# A Minibinder on a Thioesterase Domain, Residue by Residue

The target was a thioesterase domain-containing protein from Actinomycetes; the sequence used may be one domain of it. Thioesterases cut thioester bonds. The surface covered by the binder had two parts: a patch of helix with greasy and small residues and an acidic spot, and beside it the exposed edge of a β-strand, whose backbone was free to pair with another strand. The binder was a 91-residue minibinder that laid one helix over the first part and one strand along the second.

Every structure here was modelled, and every verdict on binding is a computed judgement, drawn from how a structure prediction model rated the interface; nothing was measured.

Target sequence: MFAADEASRALGIELLATGPGQATARMRITEQMVNGHGIAHGGYVFLLADTTFACACNSHGPVTVAAGAEINFIGPGRLGDVLVAQAQERTSYGRNGIYDVTVRREDGEVLAEFRGRSRTIGR

Starting binder sequence: DNNGEEIELTARAYAEGNGLYRLELDFPDKTYTFFLRLKSPYDMASLFAFFLAMSKAIDKEGYTILSMSFEIEPESDERFTAFYGLRVRKK

Predicted structure:
């Protein structure tokens, strides 16, 4: 259901899988994403996590938006890394949902942990 | 271990009308102001645009971002549409 927005598509975020309350996406870190030391700006890692979260929370059908979130950066993403984000619903109650997203490099190293709070606004 | 100073930064986004939004990111000694034109304040492009702008400015100021949180709230008396909290460490 969720289609990646223009920024997600332009940056090569690929939706690999989706299901009820879950999604998996992938993104390669490219030259436009890194600073002068070859380390990705946190905003790009955030976009991957947030896009994956949005896919998971909208997987139920009704239009659902972010009410808030927190992301913790555990390790740096570097030019050429391929990142995989996995979002999983933790709970759903009324119009609200809680989702966790883990962003990993393909070698398994955790780069970020994200918790999102969703709010369903559509009927 | 690196014992760089850790500080908290805040940012607030304000609706200026006609799809224009102003983001103010506060450092201890200066404030960055960004203007973004957004189709919707709730979509991922809006959230990405704000955080990307902040992450670049924070990197330029010599900090590493440890965490970021945000809340999207109804407009308040202060007229902001989103509040961001960031924990950062001096490089």
């Amino acid at each position: 259901m969720f289609a990646a927005d223009e920024a997600s598509r332009a940056l090569g975020i690929e939706l690999l899988a989706t299901g009820p309350g879950q999604a998996t996406a992938r993104m390669r870190i490219t030259e436009q994403m890194v600073n002068g030391h070859g380390i990705a700006h946190g905003g790009y890692v955030f976009l991957l996590a947030d896009t994956t979260f949005a896919c998971a929370c909208n997987s139920h059908g009704p239009v659902t938006v972010a009410a808030g979130a927190e992301i913790n950066f555990i390790g740096p993403g570097r030019l050429g890394d391929v990142l995989v984000a996995q979002a999983q619903e933790r709970t759903s109650y009324g119009r609200n949902g809680i989702y966790d997203v883990t962003v990993r490099r393909e070698d398994g190293e955790v780069l970020a942990e994200f918790r999102g709070r969703s709010r369903t606004i559509g009927r | 271990d690196n014992n760089g100073e850790e500080i908290e930064l805040t940012a607030r986004a304000y609706a200026e009308g006609n799809g224009l939004y102003r983001l103010e990111l506060d450092f201890p000694d200066k404030t960055y102001t960004f203007f973004l034109r957004l189709k919707s304040p709730y979509d991922m492009a809006s959230l990405f645009a704000f955080f990307l702008a902040m992450s670049k400015a924070i990197d330029k100021e010599g900090y590493t971002i440890l965490s970021m949180s945000f809340e999207i709230e109804p407009e308040s008396d202060e007229r902001f549409t989103a509040f961001y909290g960031l924990r950062v460490r001096k490089k």

On the target, Phe46, Leu47, Asp50, Thr51 and Ala54 belonged to the helical part, with Gly42, Gly43 and Tyr44 close by. Residues Val65 to Phe73 formed the strand, and Arg117 sat near it. In the starting binder, helix 1 brought Met44, Leu47, Phe48, Phe51 and Leu52 to the helical part. Strand 4, from Ile65 to Ile72, ran along the target's strand, with backbone hydrogen bonds from Leu66, Met68, Phe70 and Ile72. Each mutant below was built on the working design of the moment, which at first was this starting binder.

## 1. L47W

Leu47 sat on the binder's helix 1, with its side chain against the target's Phe46. The substitution exchanged a mid-sized aliphatic group for a large, flat aromatic one.

The mutant was predicted to bind about as well as the working design, which stayed unchanged. Trp47 made only slight contact with Phe46. Nearby, the binder's Met44 gained Ala66 and Leu52 gained Gly43, while Phe48 lost Leu11. These small gains and losses may have roughly cancelled.

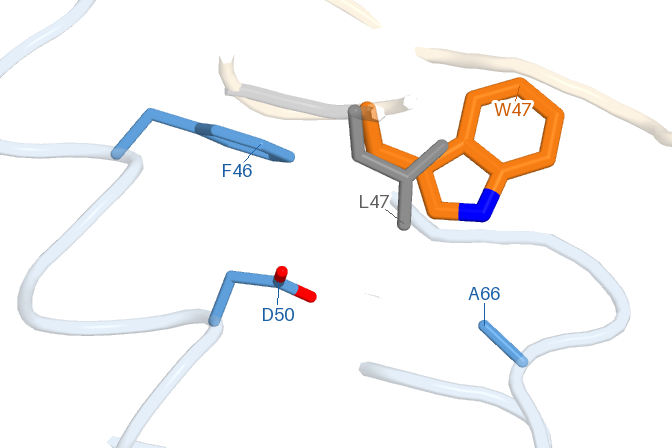
Close-up of L47W with target residues Phe46, Asp50 and Ala66 in blue, the old side chain in gray and the new one in orange. Here and below, any dashes link polar atoms that lie close in one sampled model; the text counts only contacts that most of the models share.

## 2. F70K

Phe70, on strand 4, lay against the target's Phe46, Ala66, Gly68 and Ala69, and its backbone hydrogen-bonded to the backbone of Ala69. The substitution put a long, positively charged chain in place of the aromatic ring.

This mutant is expected to be a weaker binder, so Phe70 was kept. Lys70 held on to the backbone hydrogen bond and formed a salt bridge with the target's Asp50, but the ring's nonpolar contacts were gone, as was the binder's Leu47 contact with Phe46. The likely reason is that one charge pair did not make up for the lost hydrophobic surface.

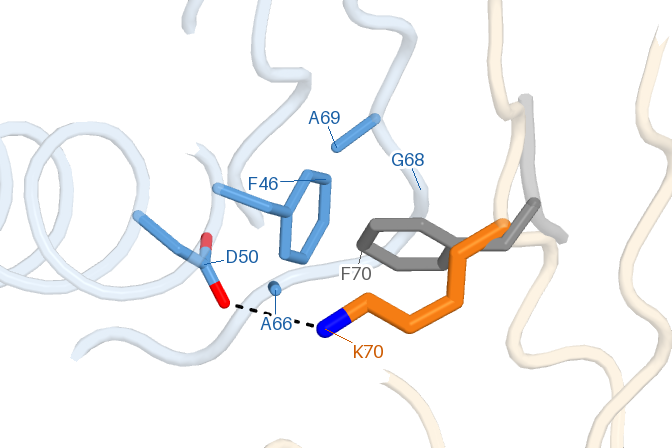
Close-up of F70K with target residues Phe46, Asp50, Ala66, Gly68 and Ala69.

## 3. A45Q

Ala45, near the start of helix 1, touched the target through its backbone, which hydrogen-bonded to Asp5. The substitution added a longer, polar, uncharged side chain.

In the prediction the mutant came out level with the working design, and Ala45 remained. The hydrogen bond to Asp5 was gone, and Gln45 only grazed the target's Glu6 and Ala7. That so little changed in the verdict suggests the bond to Asp5 carried little weight.

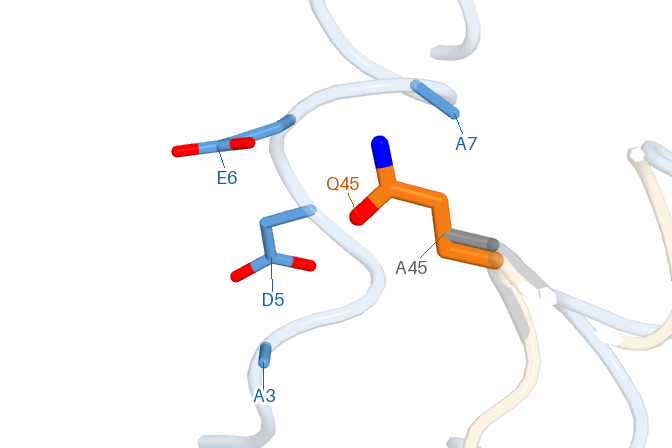
Close-up of A45Q with target residues Ala3, Asp5, Glu6 and Ala7.

## 4. L66M

Leu66, on strand 4, met the target backbone to backbone, hydrogen bonding with Phe73. No contact from its side chain was noted. The substitution swapped one flexible, nonpolar side chain for another of similar size.

No real difference in binding was predicted, and the working design did not change. Met66 kept the same backbone pairing with Phe73 and added nothing else. Since the backbone did the work here, a similar side chain would be expected to matter little.

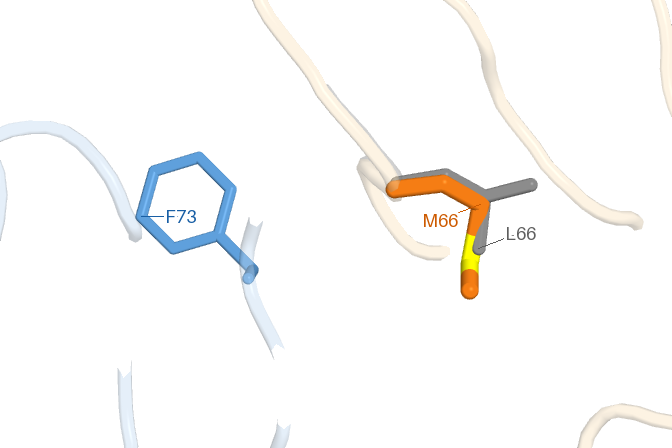
Close-up of L66M with target residue Phe73.

## 5. E71R

Glu71, on strand 4, formed a salt bridge with the target's Arg117. The substitution reversed its charge, setting arginine near arginine.

Even so, the mutant was predicted to bind about as well as before; Glu71 stayed in the working design. The salt bridge was lost, and Arg71 made only light contact with Ala67, Gly68 and Arg117. Elsewhere, the binder's Met44 picked up the target's Phe53, Val65 and Ala66. Those added nonpolar contacts may have offset the lost charge pair, though the model cannot separate the two effects.

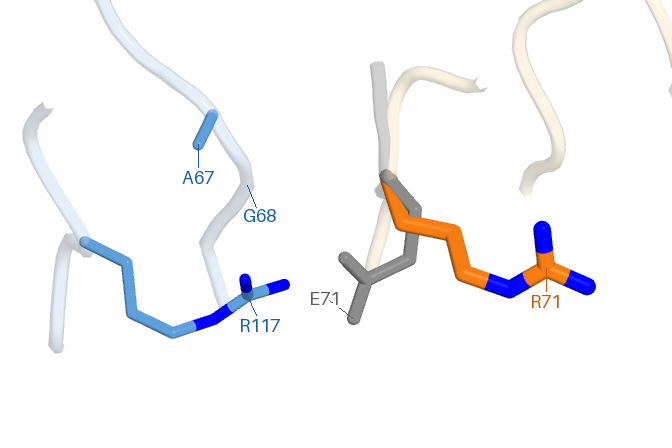
Close-up of E71R with target residues Ala67, Gly68 and Arg117.

## 6. S55N

Ser55, further along helix 1, lightly touched the target's His41, Gly42 and Gly43. The substitution kept the residue polar and uncharged but made it somewhat larger.

The prediction put this mutant on a par with the working design, which kept Ser55. Asn55 settled against His41, while the binder's Lys56 lost its own contact with His41 and Asp59 lost its hydrogen bond to the target's Asn35. One contact with His41 seems to have replaced another.

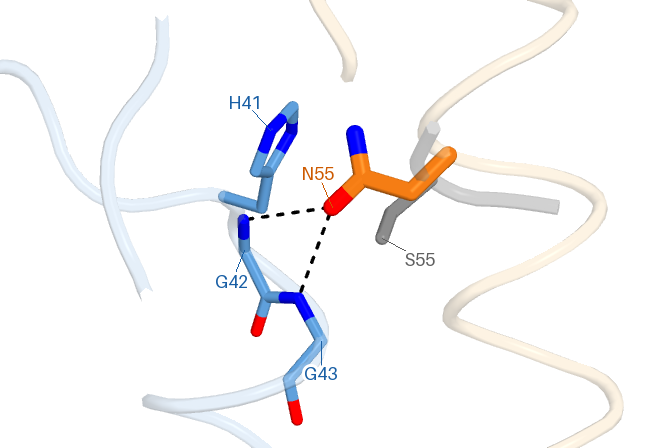
Close-up of S55N with target residues His41, Gly42 and Gly43.

## 7. L66K

This substitution returned to Leu66, whose recorded link to the target was the backbone pairing with Phe73. It replaced a nonpolar side chain with a long, charged one.

Again the mutant was computed to bind about equally well, and Leu66 was retained. Lys66 preserved the backbone hydrogen bonding with Phe73. Together with L66M, this suggests that the side chain at this position had little to do with the target.

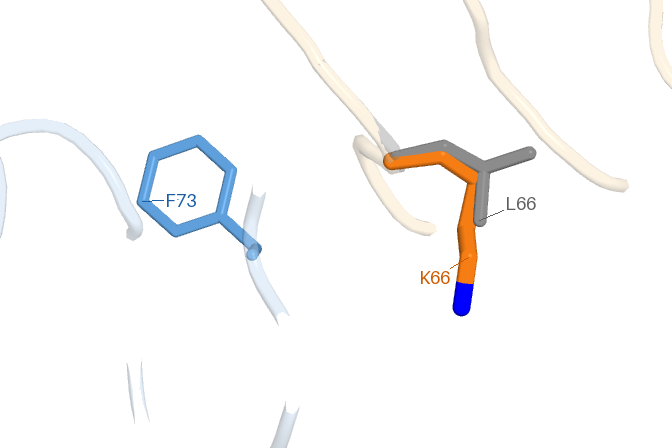
Close-up of L66K with target residue Phe73.

## 8. Y42F

Tyr42 lay in the loop just before helix 1 and had no steady contact with the target. The substitution removed its hydroxyl group and left the aromatic ring.

The mutant was predicted to be neither better nor worse, and the working design kept Tyr42. Phe42 brushed the target's Val65, and the binder's Leu52 gained Gly43. With so little contact before or after, a small effect is unsurprising.

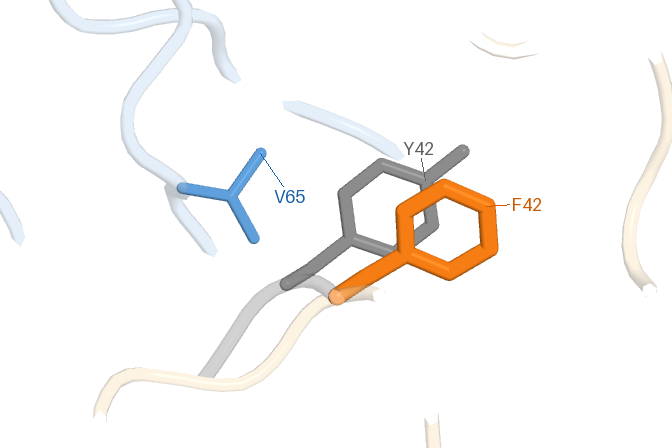
Close-up of Y42F with target residue Val65.

## 9. S55K

At Ser55, which lightly touched His41, Gly42 and Gly43 of the target, this substitution introduced a long side chain with a positive charge.

The mutant came out behind in the prediction, and Ser55 stayed. Lys55 lay against His41. The binder's Lys56 lost His41, and Asp59 lost its hydrogen bond to Asn35, but both losses also occurred in S55N, which had held level. What set this mutant apart was the added length and charge, along with the loss of Leu52's contact with Tyr44; any of these may have contributed.

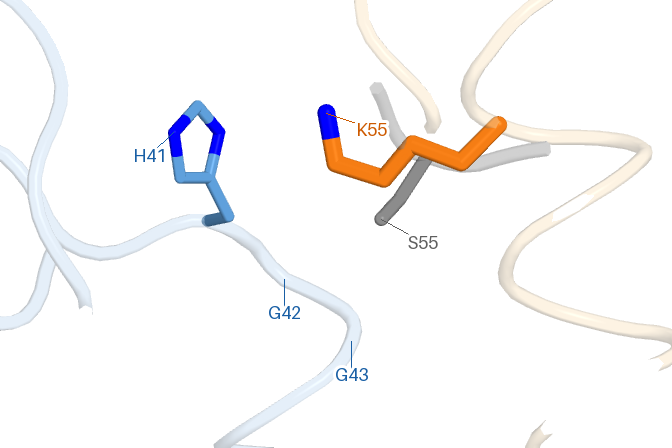
Close-up of S55K with target residues His41, Gly42 and Gly43.

## 10. A45L

Ala45 still reached the target only through its backbone hydrogen bond to Asp5. This substitution offered a larger, nonpolar side chain.

Predicted binding was essentially unchanged, so the working design carried on with Ala45. Leu45 just reached the target's Ala7; the bond to Asp5 disappeared, and the binder's Met44 lost Asp50. The extra nonpolar bulk found little surface to cover, which fits the flat result.

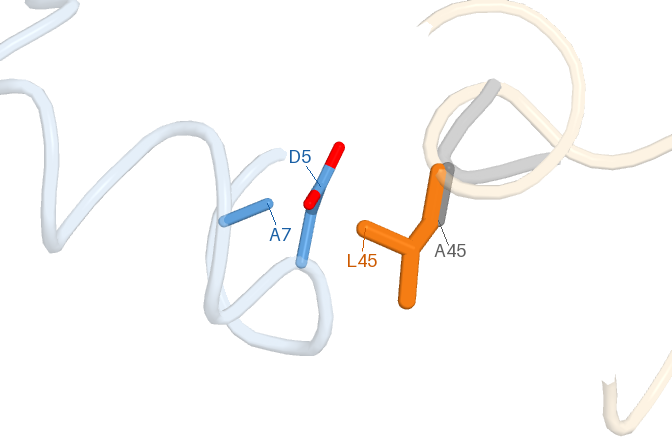
Close-up of A45L with target residues Asp5 and Ala7.

## 11. K56R

Lys56, on helix 1, rested against the target's His41. The substitution kept the positive charge but changed the end of the side chain to a broader group that can form several hydrogen bonds.

The prediction again showed no clear change, and Lys56 was kept. Arg56 still lay against His41 and added a hydrogen bond to the target's Tyr44. Perhaps that bond was worth little at the edge of the interface; the contacts alone do not settle it.

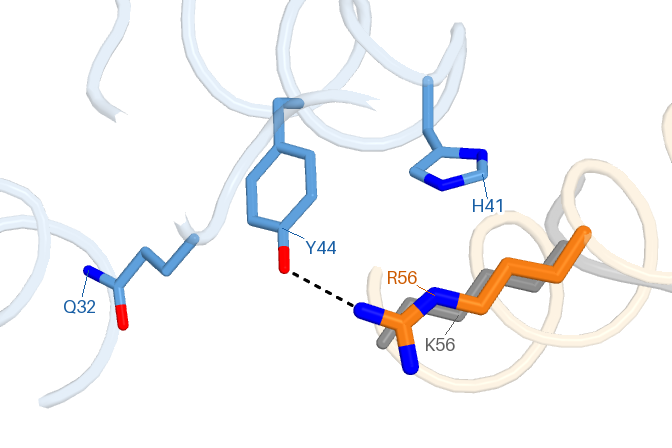
Close-up of K56R with target residues Gln32, His41 and Tyr44.

## 12. L52M

Leu52, on helix 1, lay against the target's Tyr44. The substitution replaced a branched nonpolar side chain with an unbranched, more flexible one.

This mutant is expected to be a stronger binder than the starting design, and L52M was carried forward. Met52 rested on His41 and Gly43. Met44 gained Asp5, and the binder's Arg87 gained a hydrogen bond to Asn72. Against that, Phe48 lost Leu11, Lys56 lost His41 and Asp59 lost Asn35. Methionine's flexibility may have let it fit this shallow, glycine-lined surface better.

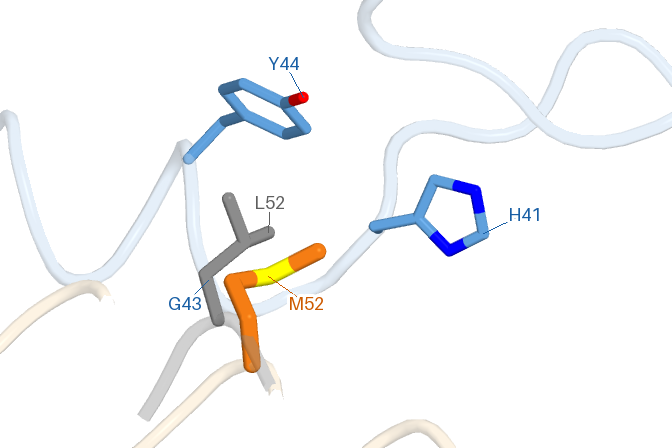
Close-up of L52M with target residues His41, Gly43 and Tyr44.

## 13. A45M

The working design now carried Met52. Ala45 still made its backbone hydrogen bond to Asp5, and the substitution gave it a long, flexible, nonpolar side chain.

The mutant was predicted to perform about the same, and Ala45 remained. Met45 made firmer contact with Ala7 than Leu45 had, but the bond to Asp5 was absent. Polar or greasy, none of the three side chains tried here shifted the prediction, so this position seems tolerant.

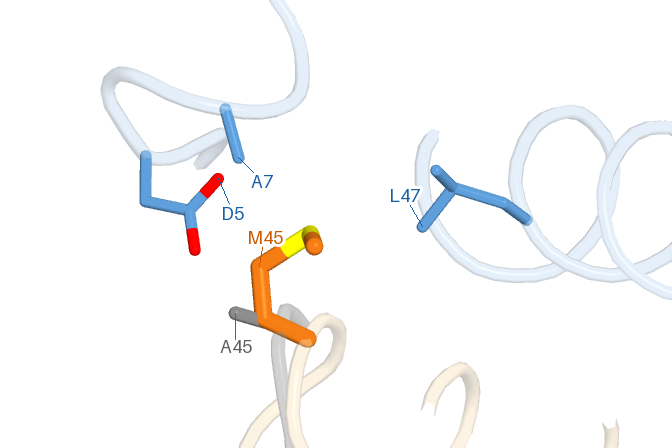
Close-up of A45M with target residues Asp5, Ala7 and Leu47.

## 14. I72W

Ile72, near the end of strand 4, paired backbone to backbone with the target's Ala67. The substitution replaced a compact, branched side chain with a much larger aromatic one.

The mutant was predicted to bind worse, and the working design kept Ile72. Yet Trp72 retained the pairing, lay against Ala67 and placed a side-chain hydrogen bond on the backbone of Ala66. The one loss noted was Arg87's hydrogen bond to Asn72. The contacts therefore do not explain the drop; the sheer size of tryptophan is a possible cause.

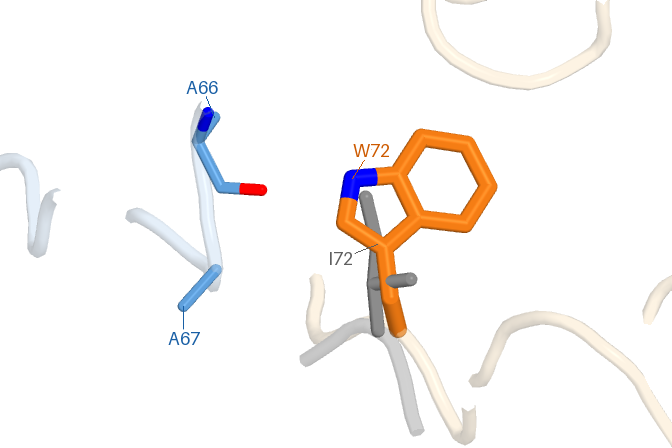
Close-up of I72W with target residues Ala66 and Ala67.

## 15. L47D

Leu47 again lay against the target's Phe46. The substitution made this spot smaller and negatively charged, not far from the target's Asp50.

Despite that, the prediction placed the mutant level with the working design, which retained Leu47. Asp47 still touched Phe46, with its charge close to the like charge of Asp50. Repulsion might have been expected to cost something, but no clear penalty appeared. Taken with L47W, this points to a forgiving position.

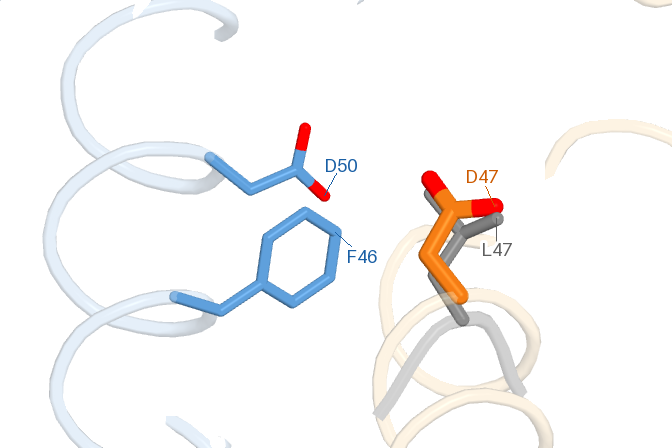
Close-up of L47D with target residues Phe46 and Asp50.

## 16. M44P

Met44, near the start of helix 1, lay against the target's Phe2, Asp5, Asp50 and Ala54, and its backbone hydrogen-bonded to Asp5. The substitution replaced a long, flexible side chain with a short, rigid ring.

The mutant came out ahead in the prediction, and M44P joined L52M in the working design. Pro44 touched only Asp50 and Thr51, and Arg87's hydrogen bond to Asn72 was lost. Fewer contacts do not explain a gain. Proline's rigidity, which can hold a backbone in place, is one possible reason.

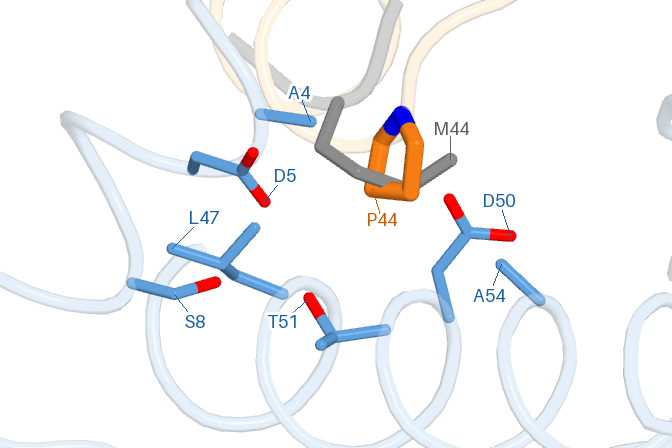
Close-up of M44P with target residues Ala4, Asp5, Ser8, Leu47, Asp50, Thr51 and Ala54.

## 17. S69R

Ser69, on strand 4, lay against the target's Glu70. The substitution brought in a long, positively charged side chain beside that acidic residue.

Predicted binding was about the same, and Ser69 stayed. Arg69 still lay against Glu70, but no salt bridge was noted, and the binder's Met68 lost its side-chain contact with Ile71. Opposite charges nearby evidently did not guarantee a predicted gain.

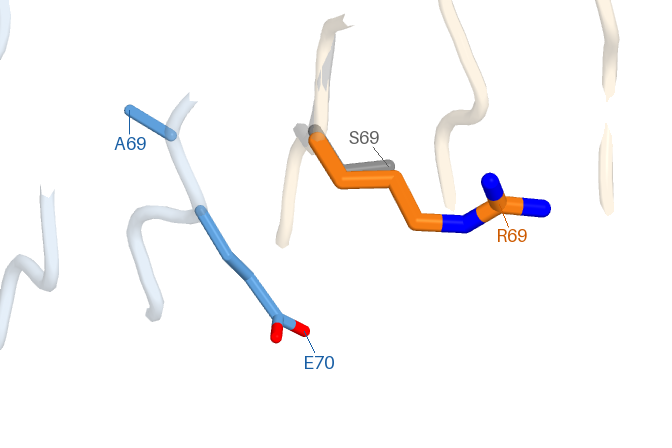
Close-up of S69R with target residues Ala69 and Glu70.

## The final design

The overall best was the starting binder with L52M + M44P. It is predicted to bind far better than the start, and its modelled interface is a confident one. L52M came out ahead alone; M44P was tried only with Met52 present, so its effect without Met52 is unknown.

Final binder sequence: DNNGEEIELTARAYAEGNGLYRLELDFPDKTYTFFLRLKSPYDPASLFAFFMAMSKAIDKEGYTILSMSFEIEPESDERFTAFYGLRVRKK

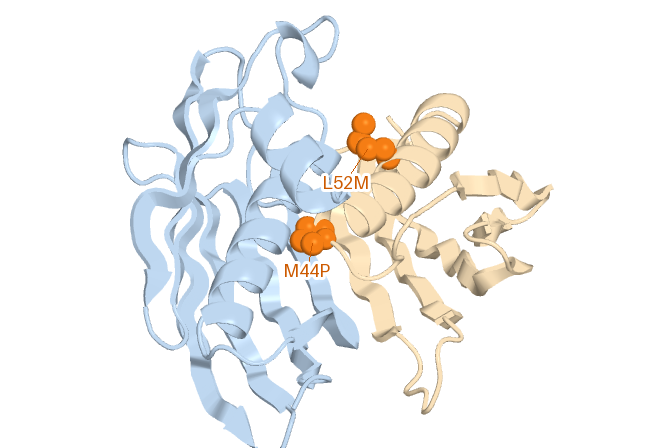
The whole final complex, with the target in pale blue, the binder in pale orange and the side chains that differ from the start, Pro44 and Met52, as orange spheres.

## What this target wants from a binder

The predictions favor a binder that joins a nonpolar helix face to a well-paired strand. On the strand, the backbones of Leu66, Met68, Phe70 and Ile72 bonded with the target's strand. Position 70 called for a large hydrophobic side chain over Phe46 and Ala66, and lysine there was predicted to cost binding even with a salt bridge to Asp50. Position 72 favored isoleucine over tryptophan, while position 66 accepted leucine, methionine or lysine.

On the helix, Phe48 and Phe51 covered Gly43, Tyr44, Phe46 and Phe73. They were never varied, so their importance is inferred from contacts alone. Position 52 favored flexible methionine over leucine, and position 44 favored proline over methionine, at least beside Met52. Position 55 is best kept small, or polar and uncharged, since lysine there was predicted to weaken binding.

Positions 42, 45, 47, 56, 69 and 71 tolerated every substitution tried, including the loss of the salt bridge to Arg117. They are sensible places to adjust other properties, though each was tested only a few times. The broader caution is that counting contacts can mislead: tryptophan at 72 added some and fell behind, while proline at 44 gave some up and moved ahead.